The target was the GntR-family DNA-binding transcriptional regulator YhcF, or a portion of it: MSTPPLITIDPTQPVPPYVQIRDQIADLIGTGELPEGTRLPPVRQLAADLGLATGTVARAYQELEATAHLTTRRGGGTRVAPQPGGSRDAIVRQHAAEFAATMRRLGVTQAEATAAVEAAFTRRAEA

The starting design was a 74-residue minibinder: SNYNNPYNFEVDGLTEEQDDEELIGLKERFKEAALELARKLGLSEEEAQSPAFFELAMDIFFAELAKEDAAAAQ

Predicted complex (target, then binder):
Amino acid sequence: MSTPPLITIDPTQPVPPYVQIRDQIADLIGTGELPEGTRLPPVRQLAADLGLATGTVARAYQELEATAHLTTRRGGGTRVAPQPGGSRDAIVRQHAAEFAATMRRLGVTQAEATAAVEAAFTRRAEA
Amino acid sequence: SNYNNPYNFEVDGLTEEQDDEELIGLKERFKEAALELARKLGLSEEEAQSPAFFELAMDIFFAELAKEDAAAAQ
Repeated sequence: MSTPPLITIDPTQPVPPYVQIRDQIADLIGTGELPEGTRLPPVRQLAADLGLATGTVARAYQELEATAHLTTRRGGGTRVAPQPGGSRDAIVRQHAAEFAATMRRLGVTQAEATAAVEAAFTRRAEA
Repeated sequence: SNYNNPYNFEVDGLTEEQDDEELIGLKERFKEAALELARKLGLSEEEAQSPAFFELAMDIFFAELAKEDAAAAQ
């Protein structure tokens, strides 16, 4: 297994598969993990990869288009639509907010969280 | 882009460009079906624009689409 799957379906959850797909893609867009302009797989390809009916994936994509997360153009595929607040700065702020929220839940202080981030940048640069 | 690769093989019997056209067509059909449903139910403009109505319209639309797919398979 060389690459983790983009979308994972949990059949044990009471949430329908199209909701799981929709919410996971919306989360990836909101965190900036799927930046503006990123192409998503064609509906039939994603449906085959997940073992789902094409209508299930089509519904998820259509709901995401209705909420301005995605856009589809003839010959251009389905792509992440432009997001309010720009791209790079918005992505950085979103990830920072999520990290801070996670650290607060774990009881990690701001000073500890800052040190952890600094160490992560230093370790990567030294490798 | 590699999306128009001449070696591109059909997925489920359709090309990727045909996928785009089908998804766009489904969106337009949904808009028409939702407008018709709102008229049939006599909804106010506020009700027809509500998230609750959107979910109902989607449920009905994709249920009908599944019936069409089953009928076409015969």

The site on the target included a helical face running from G55 to A66, a neighbouring patch around P42, V43 and R44, and the strands and loop from T72 to T78. It offered both nonpolar surface and charged side chains, including R39, R59, E65 and R74. All structures and binding outcomes described here were computed, not measured. Substitutions always refer to the binder.

## Design 1: L23->Y

L23 lay in helix 1, and its contacts were unknown because the starting binder could not be placed reliably on the target. With tyrosine there, predicted affinity rose sharply, and this design became the running best. Y23 nestled against target V43, A58, Y61, Q62 and T72, hydrogen bonding to E65 and the backbone of Q62. Its ring probably filled the space between these residues, while its hydroxyl supplied polar anchoring that leucine lacked.

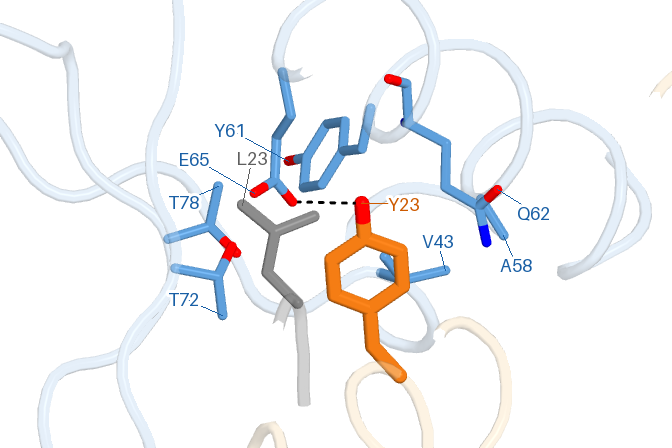
L23->Y near target V43, A58, Y61, Q62, E65 and T72, with the old binder overlaid on the new pose, the old side chain gray, the new one orange and target residues blue. The close-ups each come from a single predicted structure, whose polar contacts are dashed; a bond that most other predictions lack is treated as absent in the text.

## Design 2: Y3->W/F62->E

Loop residue Y3 had no consistent partner, whereas F62 in helix 3 rested on target G55, A58, R59 and Q62. The modelled interaction got much weaker, and the pair was discarded. The binder shifted, with W3 meeting target I7, L40 and P41, and E62 forming a salt bridge to target R59. Lost aromatic packing may have outweighed these additions, although neither substitution was tested alone.

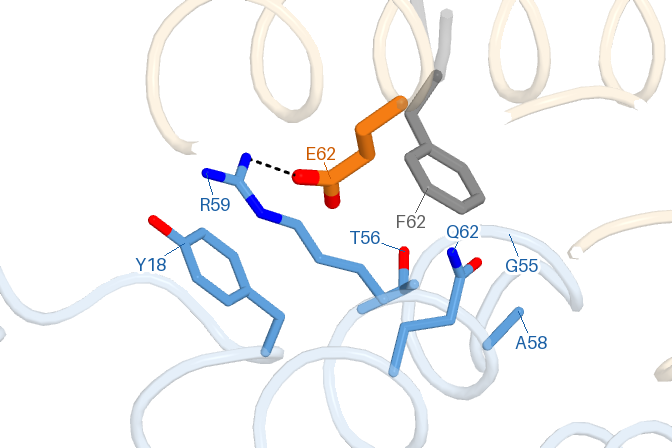
F62->E beside target G55, A58, R59 and Q62.

## Design 3: E22->W/M58->Q

E22 in helix 1 formed a salt bridge with target R44, and M58 in helix 3 lay against target R59 and Q62. Predicted affinity decreased, so neither substitution was kept. In an altered pose, W22 contacted target V43 and R44, while Q58 only grazed target R59, Q62 and E63. Binder Y23 and K27 also lost their packing against target Q62. Looser contact along this helix was a plausible cause, but either substitution could have been responsible.

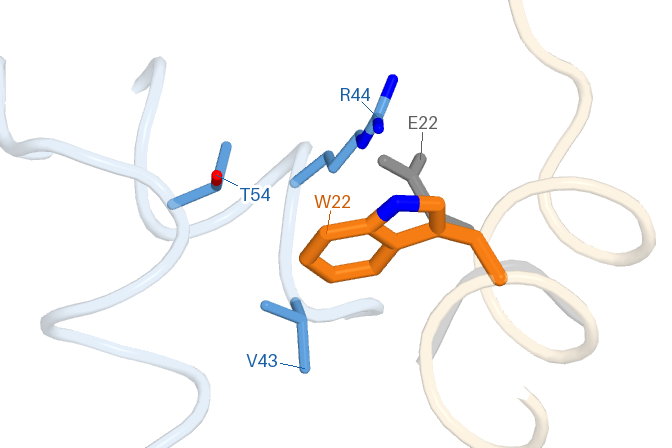
E22->W with target V43, R44 and T54.

## Design 4: F62->Y

This substitution added a hydroxyl to the ring that covered target G55, A58, R59 and Q62. The result was a predicted gain, and Y62 joined Y23 in the running best. The ring stayed against target G55, A58 and R59, and the residue now hydrogen bonded to target Q62. Adding a polar contact while preserving the aromatic surface probably helped, though the pose also moved, bringing binder Y7 and F9 onto the target.

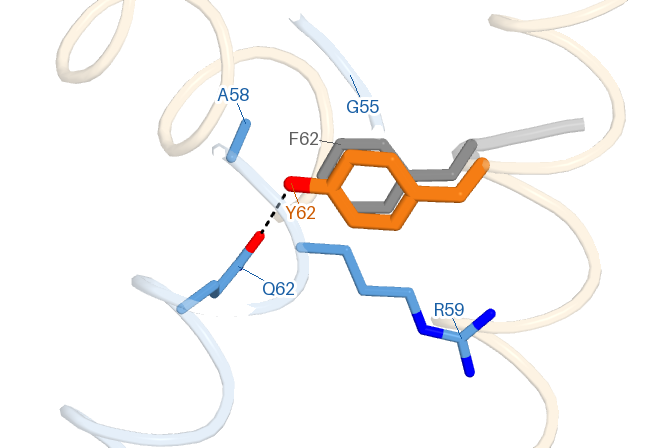
F62->Y among target G55, A58, R59 and Q62.

## Design 5: Y23->V

In the running best, Y23 touched target V43, A58, Y61, Q62, E65 and T72 and retained both hydrogen bonds. Valine caused a large predicted loss and was rejected. The binder no longer had a dependable placement, suggesting that this short, branched side chain could not anchor helix 1.

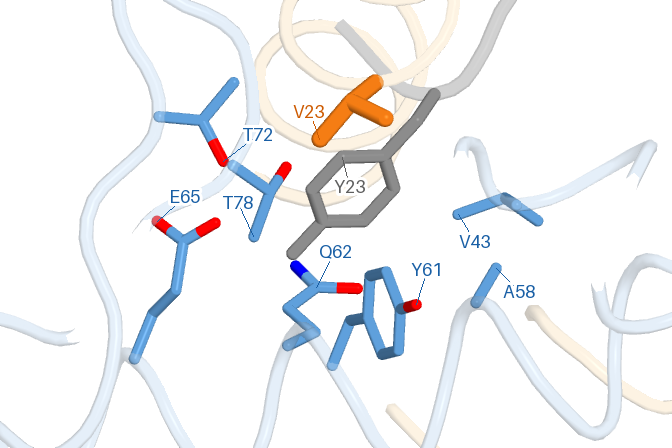
Y23->V with target V43, A58, Y61, Q62, E65 and T72.

## Design 6: Y23->I

Isoleucine next replaced the same tyrosine, which spanned target V43 and E65. Predicted affinity fell steeply, and Y23 stayed. In a shifted pose, I23 reached only target V43 and A58, with no hydrogen bonds. Together with leucine and valine, this implied that hydrophobicity alone was insufficient without tyrosine's ring, its hydroxyl or both.

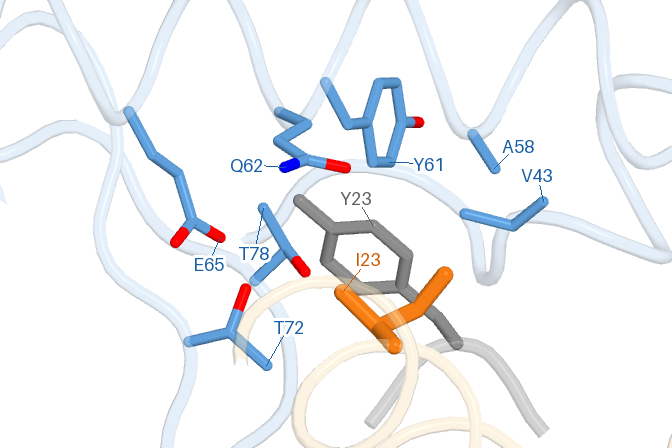
Y23->I with target V43, A58, Y61, Q62, E65 and T72.

## Design 7: E10->Y/E55->Q

Loop residue E10 leaned on target P5, and E55 in helix 3 brushed target R59. Predicted affinity was essentially unchanged, and the running best stood. Y10 kept the P5 contact and hydrogen bonded to the backbone of target E33, while Q55 bonded to target E63. These new bonds may have done little more than replace bonds to water.

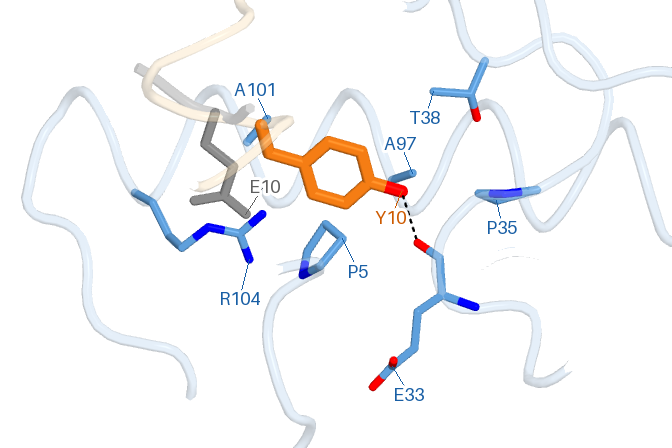
E10->Y near target P5, E33, P35 and T38.

## Design 8: E17->Q/K27->N

Within helix 1, E17 made only glancing contact with target R39, while K27 lay across target Q62 and E65 and formed a salt bridge with the latter. A large predicted loss ruled out the pair. The binder moved, Q17 had no lasting contact, and N27 hydrogen bonded to target Q62 but missed E65. Losing lysine's reach and charge was a likely contributor, though its effect was not isolated.

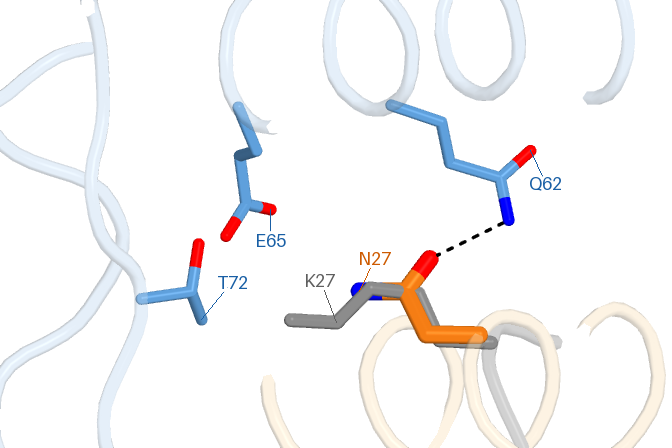
K27->N beside target Q62, E65 and T72.

## Design 9: Q18->E

Q18 in helix 1 hydrogen bonded to target R39 through its own backbone. The modelled interaction remained about as strong, and glutamate was not adopted. E18 had no regular partner, and the salt bridge from binder E22 to target R44 also disappeared. Neither lost contact seemed essential in this pose.

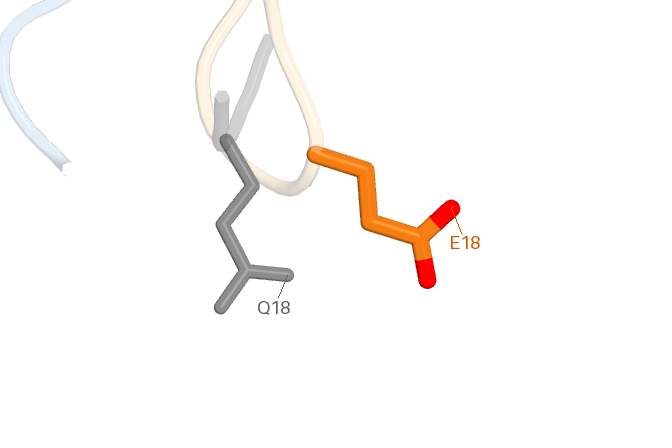
Q18->E, with the old binder overlaid on the new pose and no target residue near enough to draw.

## Design 10: E10->D

This substitution shortened the acidic loop side chain that touched target P5. Predicted affinity held steady, so E10 remained. D10 made no persistent contact, suggesting that the packing against P5 contributed little.

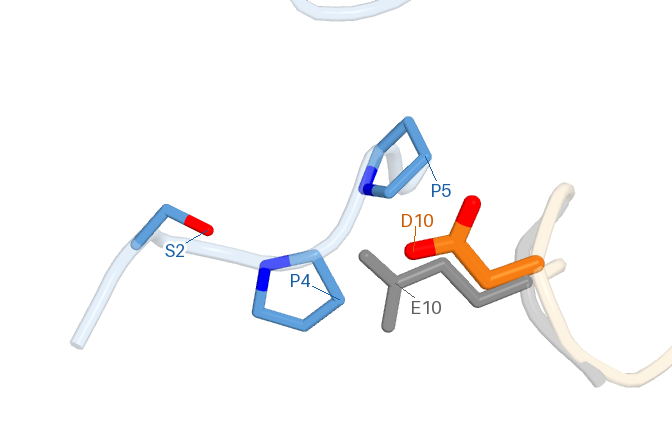
E10->D near target S2, P4 and P5.

## Design 11: Y62->I

Y62 covered target G55, A58 and R59 and hydrogen bonded to target Q62. With isoleucine, the modelled interaction became far weaker, and tyrosine was retained. No reliable pose emerged. Since phenylalanine had also supported a defined pose, a flat ring probably suited the surface over the target's small glycine and alanine better than a branched chain did.

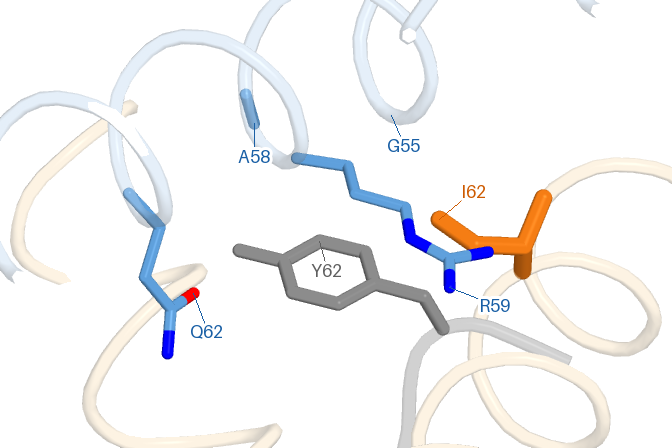
Y62->I with target G55, A58, R59 and Q62.

## Design 12: A52->L

A52 in helix 3 had no sustained contact with the target. Leucine brought neither a clear predicted gain nor a loss and was not kept. L52 likewise found no partner, so its extra bulk apparently lay outside the interface.

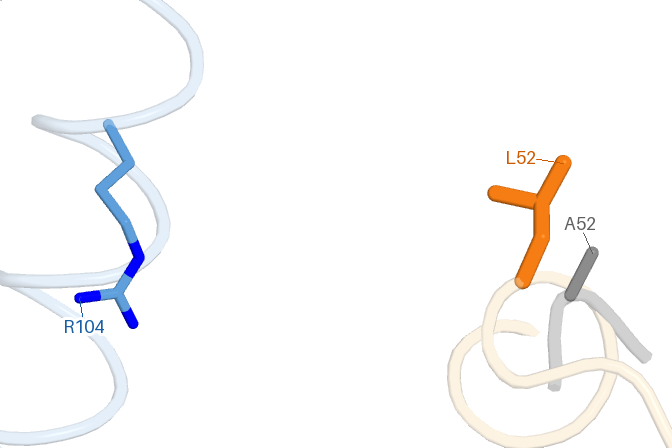
A52->L with target R104.

## Design 13: E22->D

Here the side chain paired with target R44 was shortened without altering its charge. Predicted affinity scarcely moved, leaving the running best in place. D22 preserved the salt bridge as the pose adjusted, with binder D19 and D20 gaining contacts while Y7 and F9 lost theirs. Either acid appeared adequate.

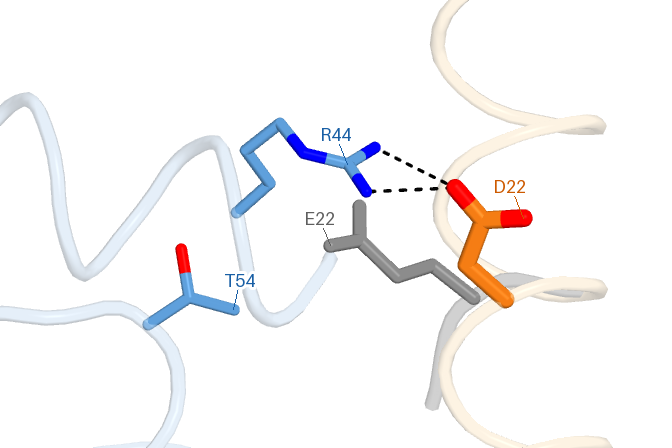
E22->D beside target R44 and T54.

## Design 14: E55->N

E55, which only skimmed target R59, was exchanged for a shorter, neutral residue. There was no appreciable change in predicted affinity, and E55 stayed. N55 did not engage the target consistently. Like the earlier glutamine variant, it suggested that a charge here was dispensable.

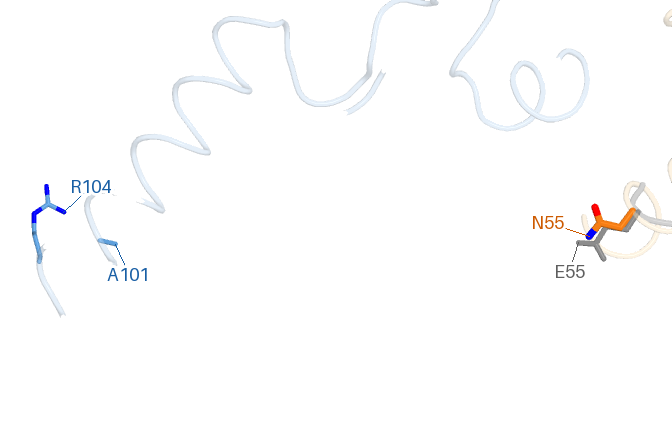
E55->N with target A101 and R104.

## Design 15: D19->Q/D20->I

In helix 1, D19 touched target R74 and G75 and hydrogen bonded to the G75 backbone. D20 touched target P42 and bonded to the backbone of target V43. Predicted affinity increased, and both substitutions entered the running best.

The binder settled differently, with Q19 against target P42 and R44 and hydrogen bonded to the backbone of Q45, and I20 against target G77. Binder V11 and D12 gained contacts around target R44, while binder Y7 and F9 lost contacts elsewhere. Removing two charges may have eased close packing, but the benefit could not be assigned to either substitution.

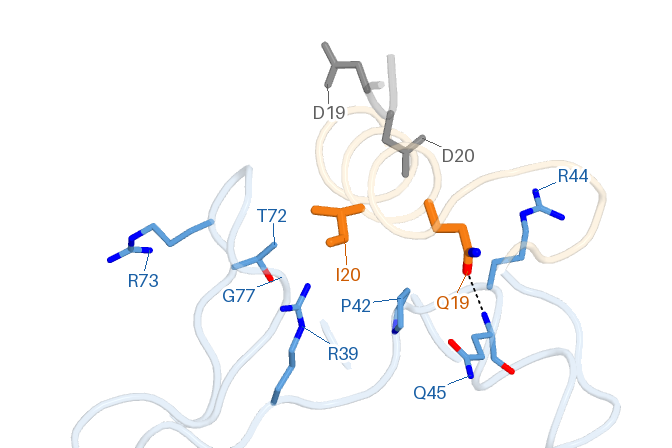
D19->Q/D20->I near target P42, R44, Q45 and G77, with the old binder overlaid on the new pose.

## Design 16: D69->E

D69, late in helix 3, had no stable target partner. Lengthening it left the modelled interaction much the same, and the substitution was set aside. E69 reached the backbone of target G55 with a hydrogen bond, whose value may have been offset by the cost of ordering a flexible side chain.

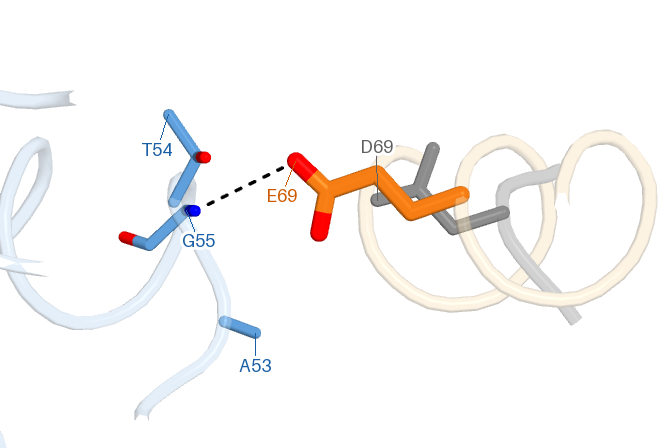
D69->E near target A53, T54 and G55, with the old binder overlaid on the new pose.

## Design 17: K27->F

K27 still lay against target Q62 and E65, pairing its charge with E65. Predicted affinity fell with phenylalanine, so lysine was kept. F27 touched both residues but could not form the salt bridge, and binder F30 lost contact with target Q62. Consistent with the asparagine variant, this pointed to a role for the positive charge.

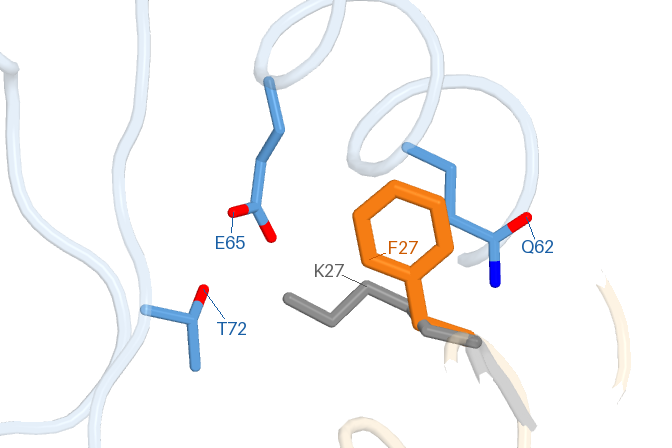
K27->F beside target Q62, E65 and T72.

## The overall best

Design 15, carrying L23->Y/F62->Y/D19->Q/D20->I, ranked highest, with a confidently modelled interface and far greater predicted affinity than the start. Its sequence was: SNYNNPYNFEVDGLTEEQQIEEYIGLKERFKEAALELARKLGLSEEEAQSPAFFELAMDIFYAELAKEDAAAAQ

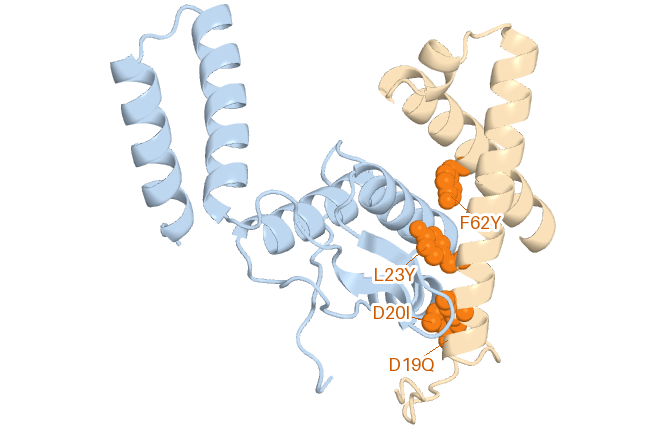
The whole final complex, with the target pale blue, the binder pale orange and side chains that differ from the start as orange spheres.

The predictions favored two binder tyrosines. Y23 fitted among target V43, A58, Y61 and T72 and bonded to E65 and the Q62 backbone, while Y62 covered target G55, A58 and R59 and bonded to Q62. They also favored a long, positive side chain at binder position 27, opposite target E65, and the Q19/I20 pair over two aspartates.

Around this core, binder F30, F54 and M58 packed along the target helix. Binder acids met target arginines (E16 with R39, D12 and E22 with R44, E21 and E28 with R74, E55 and D59 with R59), though most were not tested individually. The substitutions tried at binder positions 10, 18, 52, 55 and 69 made little predicted difference. The predictions argued against aliphatic residues at binder positions 23 and 62, against removing the charge at 27 and, less certainly, against an acid at 62 or the W22/Q58 combination.